A binder at this site has to cover a largely helical surface where leucine, isoleucine and tryptophan side chains lie among polar and acidic ones, burying the greasy groups without leaving the others short of partners or water. The target is a phage tail assembly chaperone-like domain-containing protein, and the binder is a 116-residue nanobody. All structures and binding effects described here are computed predictions, not experimental findings.

Target sequence: MIYKKAYPGNPLTTMEHLRQGRNNLLNACDWTQMPDCQLTNTEKAAWATYRQQLRDLPATYSNDNNIEDIVWPQTPID

Starting nanobody: EVQLVESGGGLVQAGGSLGLSCSASGLTSRLLSMGWYRQAPGKQREFVARIDVAGRIDYADTVKGRFTISRDNAKNTVYLQMNSLKPEDTAVYYCSSEDIFGEDYWGQGTLVTVSS

Computed backbone of the complex, before any changes:
Amino acid sequence: MIYKKAYPGNPLTTMEHLRQGRNNLLNACDWTQMPDCQLTNTEKAAWATYRQQLRDLPATYSNDNNIEDIVWPQTPID
Amino acid sequence: EVQLVESGGGLVQAGGSLGLSCSASGLTSRLLSMGWYRQAPGKQREFVARIDVAGRIDYADTVKGRFTISRDNAKNTVYLQMNSLKPEDTAVYYCSSEDIFGEDYWGQGTLVTVSS
């Protein structure tokens, strides 16, 4: 299912959107945790920290929050 | 809501180089990727280059080795360095982005003309 802004009939709650976005971010950086990736150990650790922040994110929000107000963790690039 | 603004387009001789930039503003922490598409007159828009949130880069075969995408995260800006330009690179170049919910954003486009 492809989510679109302003798509009528998308009934996702804030927490469902949060988990969808969180999972998409985790999927985009799964490669940083592979044993053979070209990152240094320091870079891999920074990505592991970012990924843990993503996994912890649902604990700080609820369906009473607006999806636009979620503060997403910052990537360690640069 | 994310806004994308391109700059850097213009007229250049075949064999020359040109740099494009695209600045993102708004809810930029939600972006999975930023990149470039182009559309020549009478043709469908085609993919050029993309850089994702983890720094992975993808190029269209037609530009690989000649174009380089890069990003400055502090400025929410992506760049496209175009070298060894050919007349067939003439197109309107659009900055694009996809967010973590599948929404697509597009800039206004910037014209690149490569003369022979």
């Amino acid at each position: 299912m492809i989510y679109k802004k302003a798509y009528p009939g998308n009934p996702l709650t804030t927490m469902e959107h949060l988990r969808q976005g969180r999972n998409n971010l985790l999927n985009a950086c799964d490669w940083t945790q592979m044993p053979d990736c070209q990152l240094t150990n320091t870079e891999k650790a920074a990505w592991a920290t970012y990924r843990q922040q993503l996994r912890d994110l649902p604990a700080t929000y609820s369906n009473d929050n607006n999806i636009e107000d979620i503060v997403w963790p910052q990537t360690p690039i640069d | 809501e994310v806004q994308l603004v391109e700059s850097g387009g213009g007229l250049v001789q075949a064999g020359g180089s040109l740099g494009l930039s695209c600045s993102a503003s708004g809810l930029t922490s939600r972006l999975l990727s930023m990149g470039w598409y182009r559309q020549a007159p009478g043709k469908q828009r085609e993919f050029v280059a993309r850089i994702d949130v983890a720094g992975r880069i993808d190029y269209a075969d037609t530009v690989k080795g000649r174009f380089t995408i890069s990003r400055d995260n502090a400025k929410n800006t992506v760049y496209l360095q175009m070298n060894s330009l050919k007349p067939e690179d003439t197109a309107v170049y659009y900055c694009s982005s996809e967010d973590i919910f599948g929404e697509d954003y597009w800039g206004q486009g910037t014209l690149v003309t490569v003369s022979s």

Numbering runs sequentially along each chain and follows no antibody scheme. Initially, binder Leu32, Val53 and Ile100 gather around target Leu25, with binder Phe101 nearby over target Gly21. Binder Ala54 and Arg56 meet target Trp31, while binder Arg30 and Asn73 touch target Glu68 and Asp78, respectively. Each candidate is made from, and compared with, the reference, meaning the best design so far.

Bearing the R30S and G102T substitutions, the binder is predicted to bind more strongly than the starting design. In CDR1, Arg30 hydrogen-bonds to the backbone of target Ile67 and rests against Glu68, whereas Ser30 only grazes target Trp72. In CDR3, Thr102 trades glycine's faint contact with target Tyr3 and Lys4 for one with Asn24. Elsewhere, binder Thr28 settles against target Glu68, and binder Val53 loses target Thr75. These shifts do not clearly explain the gain, and neither substitution can be credited alone. Both enter the reference.

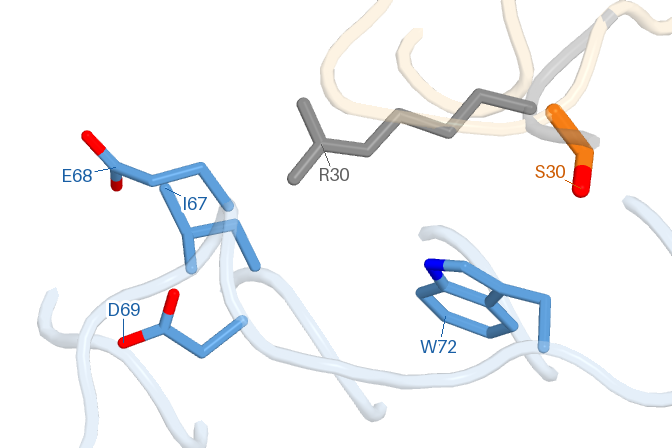
R30S near target Ile67, Glu68 and Trp72, with the old side chain in gray, the new one in orange and target residues in blue. Throughout, dashed lines are the polar contacts of just the one model drawn; a bond that most other predictions lack is treated as absent in the text.

The predicted binding outcome for S30G with R56S, relative to the reference, is a large loss. No reliable bound arrangement emerges. Ser30 has little contact to lose, but Arg56 in CDR2 lies against target Trp31, which serine may be too short to reach. Glycine could also loosen CDR1, so the cause remains open. Neither substitution is kept.

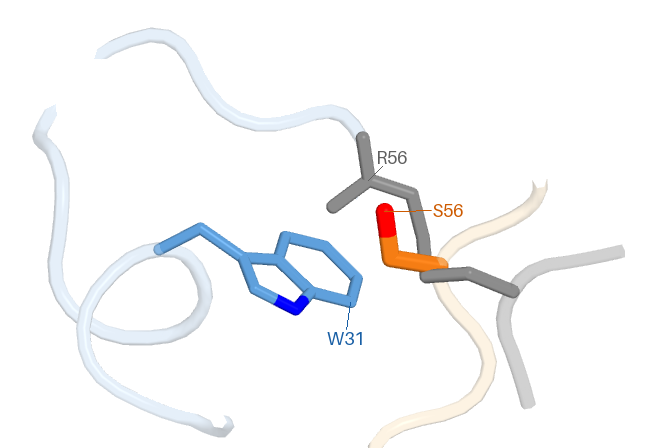
R56S beside target Trp31.

For the F101T candidate, we'd expect binding to be far weaker than the reference's. Phe101 in CDR3 covers target His17, Gly21 and Ile67, and with threonine the binder cannot be placed with confidence. A helical glycine leaves a shallow hollow that a broad ring can fill, and a short, polar branch probably cannot. Phe101 stays.

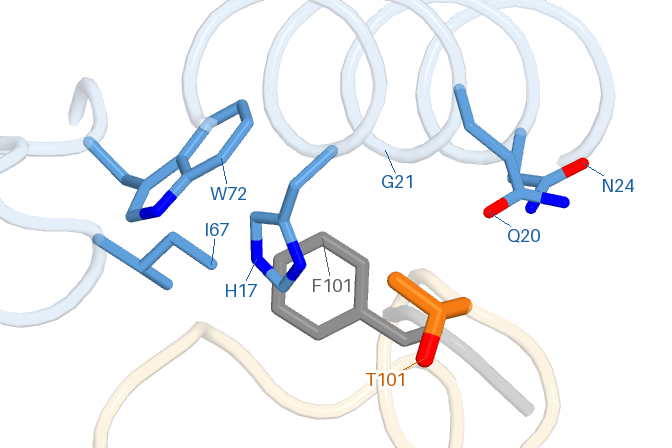
F101T facing target His17, Gly21, Ile67 and Trp72.

The short version for L32F with A54L: likely much worse binding. In the reference, Leu32 in CDR1 sits against target Asn24 and Leu25, and Ala54 in CDR2 against target Trp31 and Trp47. The candidate has no well-defined complex. Both substitutions add hydrophobic bulk, which suggests crowding at one or both positions, and the pair is dropped.

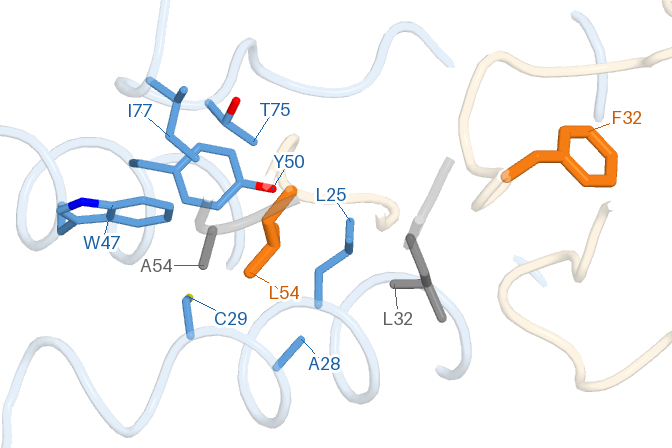
L32F and A54L among target Leu25, Ala28, Cys29 and Trp47.

Bearing S30D and F101Y, the binder is predicted to bind less strongly than the reference. Asp30 skims target Trp72 just as serine does. Tyr101 retains the ring's contacts with target His17, Gly21 and Ile67 and adds Trp72, so the contacts alone do not explain the decline. Partly burying the tyrosine hydroxyl may carry a cost, as may bringing aspartate toward the target's acidic residues. The reference is unchanged.

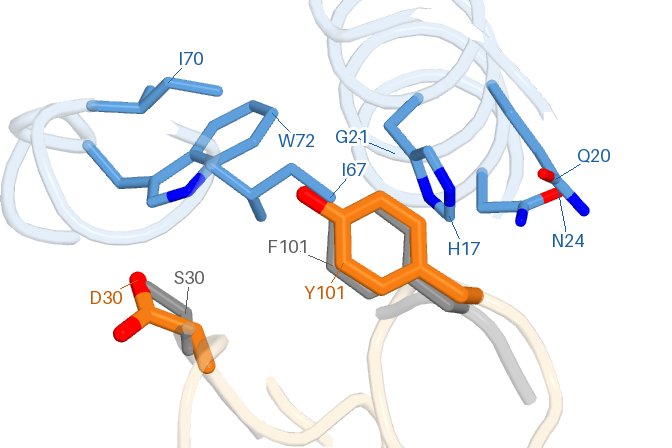
S30D and F101Y with target His17, Gly21, Ile67 and Trp72.

Against the reference, the computed binding outcome for V53E with F101T is a large loss. Val53 in CDR2 normally touches target Leu25, a poor partner for a carboxylate, and threonine again removes the ring over target Gly21. No dependable binding mode is found. Because F101T is already very damaging alone, this discarded candidate says little about glutamate itself.

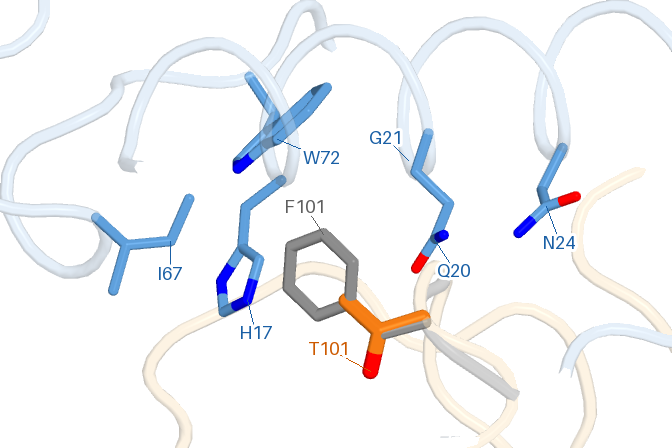
F101T, laid onto the earlier design's pose, near target His17, Gly21 and Ile67.

For the candidate with L32M and T102I, we'd expect far weaker binding than the reference's. Methionine replaces the leucine lying on target Asn24 and Leu25, while isoleucine removes the hydroxyl from a residue that brushes the polar Asn24. Either could disturb the fit, but the binder's placement is too uncertain to tell which. Neither carries forward.

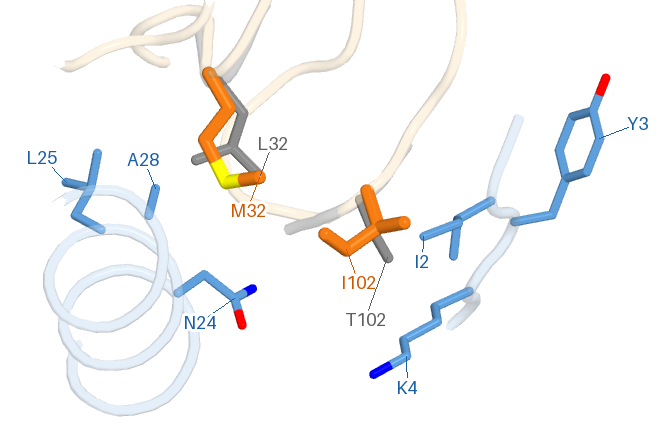
L32M and T102I with target Tyr3, Lys4, Asn24 and Leu25.

The short version for A54V: likely much worse binding. The methyl group of binder Ala54 nestles against target Trp31 and Trp47, and with valine no convincing complex forms. Such a strong response to a modest enlargement suggests that the space beside these rings is already full, or that the loop cannot accommodate branching so close to its backbone. Alanine is retained.

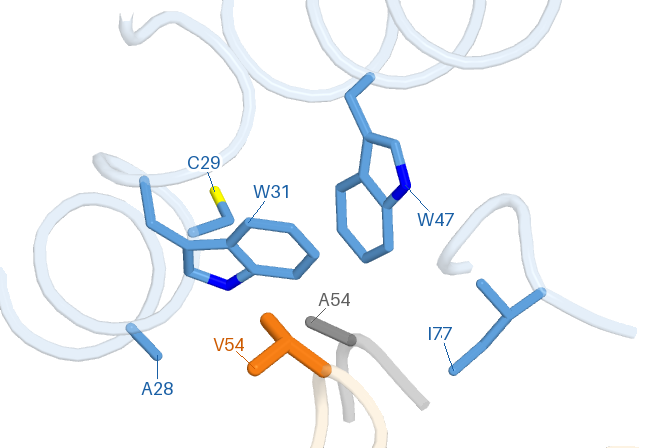
A54V beside target Cys29, Trp31 and Trp47.

Bearing T28P and A54R, the binder is modelled as binding far less strongly than the reference. Its position on the target is unresolved. Proline replaces the CDR1 threonine touching target Glu68 and restricts the backbone, while arginine brings a long, charged chain to target Trp31 and Trp47. The result fits a size limit at binder position 54, although proline may contribute. Both are set aside.

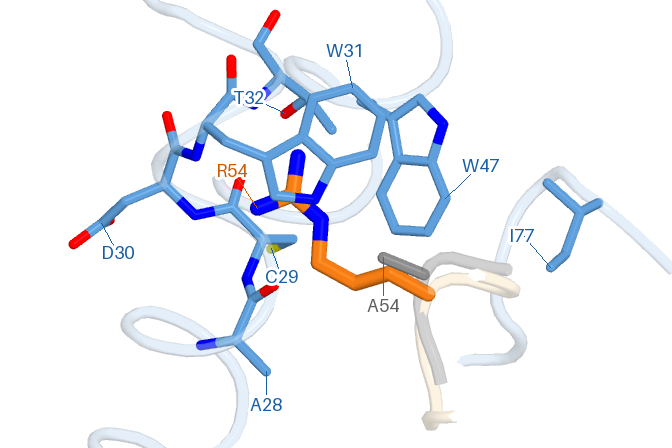
A54R, laid onto the earlier design's pose, near target Cys29, Asp30, Trp31 and Trp47.

The predicted binding outcome for F101A, compared with the reference, is a large loss. Alanine removes the ring that spans target His17, Gly21 and Ile67, leaving no trustworthy docked structure. Since nonpolar alanine and polar threonine both fare badly, missing ring surface is a likelier explanation than polarity alone. The reference keeps phenylalanine.

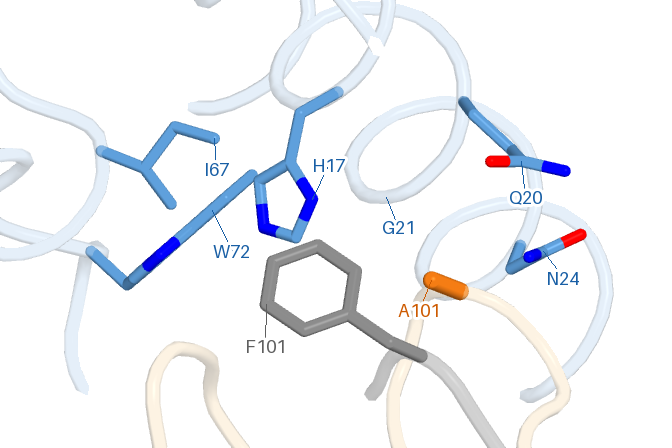
F101A opposite target His17, Gly21 and Ile67.

For L32M alone, we'd expect binding to be far weaker than the reference's. Leucine's fit against target Asn24 and Leu25 gives way to an ill-defined complex, even without T102I. Methionine is similar in size and also hydrophobic, so the preference is probably for leucine's compact, branched shape over a longer, more flexible chain. Leu32 remains.

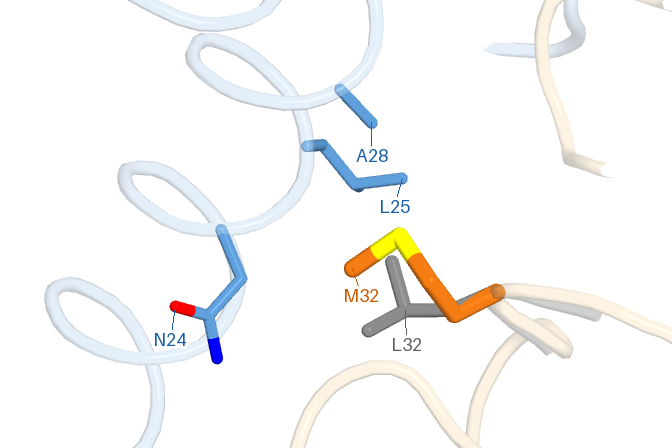
L32M next to target Asn24, Leu25 and Ala28.

The short version for R56Y: likely much worse binding. Binder Arg56 lies along target Trp31, and although tyrosine could in principle stack on that ring, the candidate finds no settled orientation. Arginine's flexible reach and flat, positively charged tip may suit the electron-rich indole in a way that a rigid, neutral ring does not. The substitution is dropped.

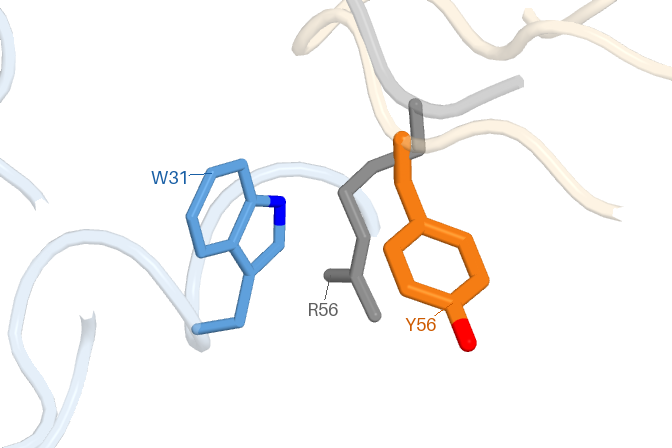
R56Y alongside target Trp31.

Bearing R56K, the binder is predicted to bind less strongly than the reference, though the drop is smaller than with tyrosine. Lysine preserves the charge but loses arginine's contact with target Trp31 and finds no lasting replacement. Positive charge therefore seems to be only part of the requirement, with the planar guanidinium group plausibly supplying the rest. Arg56 stays.

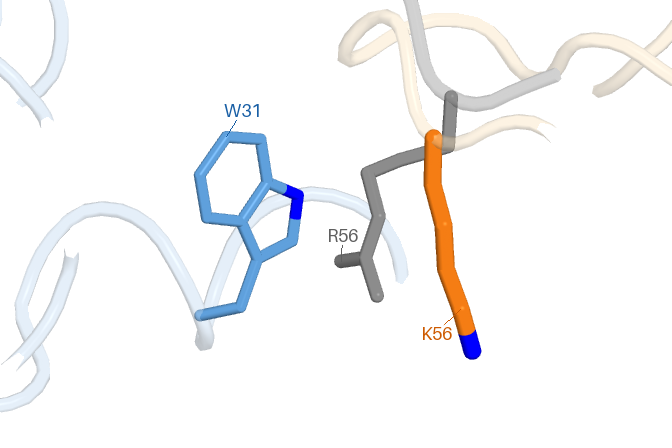
R56K near target Trp31.

With the reference as the point of comparison, the predicted binding outcome for T28R is a gain. Binder Thr28 rests on target Glu68, whereas Arg28 makes only glancing contact with target Ile67. Direct contacts do not account for the improvement, although longer-range attraction to the acidic Glu68 might. T28R joins R30S and G102T in the reference.

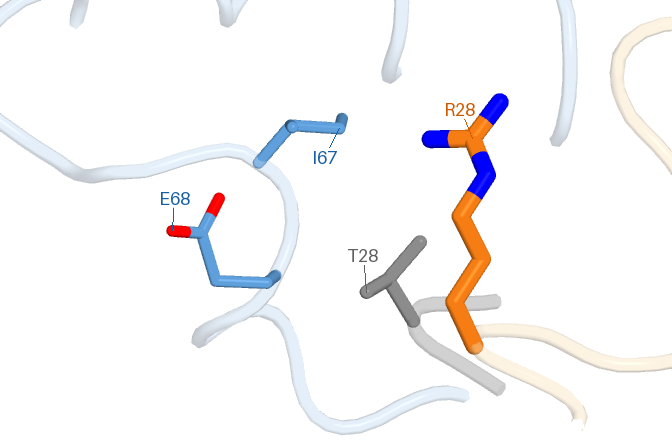
T28R beside target Ile67 and Glu68.

For the D99S candidate, we'd expect binding to be stronger than the reference's. Neither aspartate nor serine at this CDR3 position touches the target consistently, so contacts offer no explanation. Removing a negative charge may ease repulsion from the target's acidic groups, or may alter how the loop presents Ile100 and Phe101. This candidate becomes the reference.

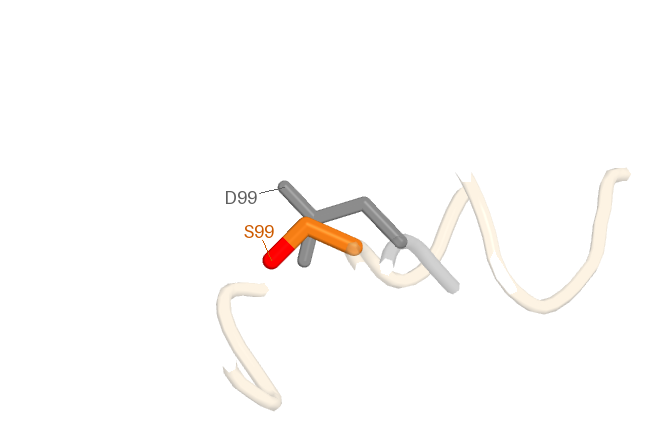
D99S, with no target residue close enough to be drawn.

The short version for S30R: likely better binding. Where Ser30 only brushes target Trp72, Arg30 lies against that ring, hydrogen-bonds to the backbone of target Pro73 and forms a salt bridge with target Asp78, which plausibly explains the gain. The substitution restores the starting residue with different partners, since the original arginine faces target Ile67 and Glu68. Binder Arg28, now near that patch, may encourage the switch. S30R is kept.

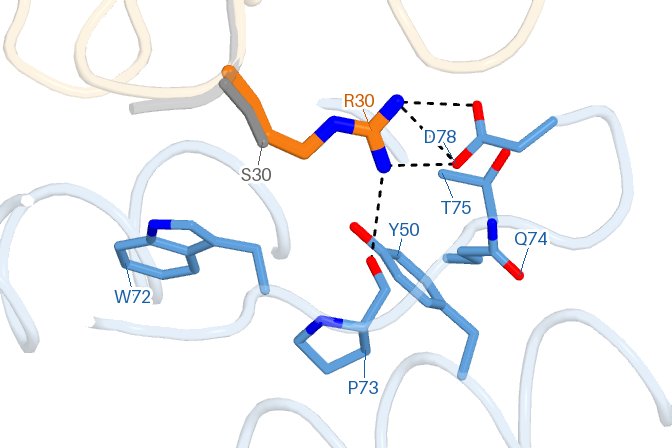
S30R among target Trp72, Pro73 and Asp78.

This candidate is the best design overall. It differs from the start by T28R, D99S and G102T, and is predicted to bind far better, with a confidently modelled interface.

Final nanobody: EVQLVESGGGLVQAGGSLGLSCSASGLRSRLLSMGWYRQAPGKQREFVARIDVAGRIDYADTVKGRFTISRDNAKNTVYLQMNSLKPEDTAVYYCSSESIFTEDYWGQGTLVTVSS

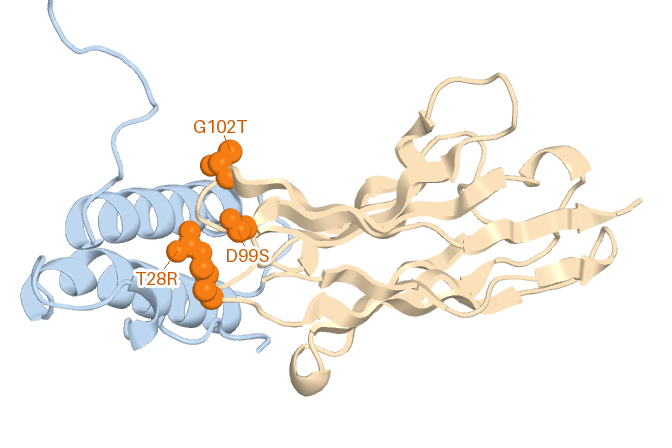
The whole final complex, with the target in pale blue, the binder in pale orange and side chains that differ from the start as orange spheres.

The predictions favor a closely fitted hydrophobic center. On the binder, that means leucine at position 32 against target Asn24 and Leu25, a small alanine at 54 against target Cys29, Trp31 and Trp47, and phenylalanine at 101 across target His17, Gly21, Ile67 and Trp72. Binder Val53 also covers target Leu25, while binder Ile100 contacts target Gly21, Leu25 and Trp72 and hydrogen-bonds through its backbone to Asn24. Framework Asn73 hydrogen-bonds to the backbone of target Ile77 and touches Asp78. Positions 53, 73 and 100 are never varied alone, so their preferences remain open.

Around that center, the predictions favor arginines. Binder Arg56 lies on target Trp31, binder Arg30 engages target Trp72, Pro73 and Asp78, and binder Arg28 forms a salt bridge with target Glu68 in the final complex. Serine is preferred to aspartate at binder position 99, while Thr102 is carried along without separate evidence of benefit. The changes to avoid, on these predictions, are enlarging Ala54, removing the ring of Phe101, and replacing Leu32 or Arg56, even with residues as similar as methionine and lysine.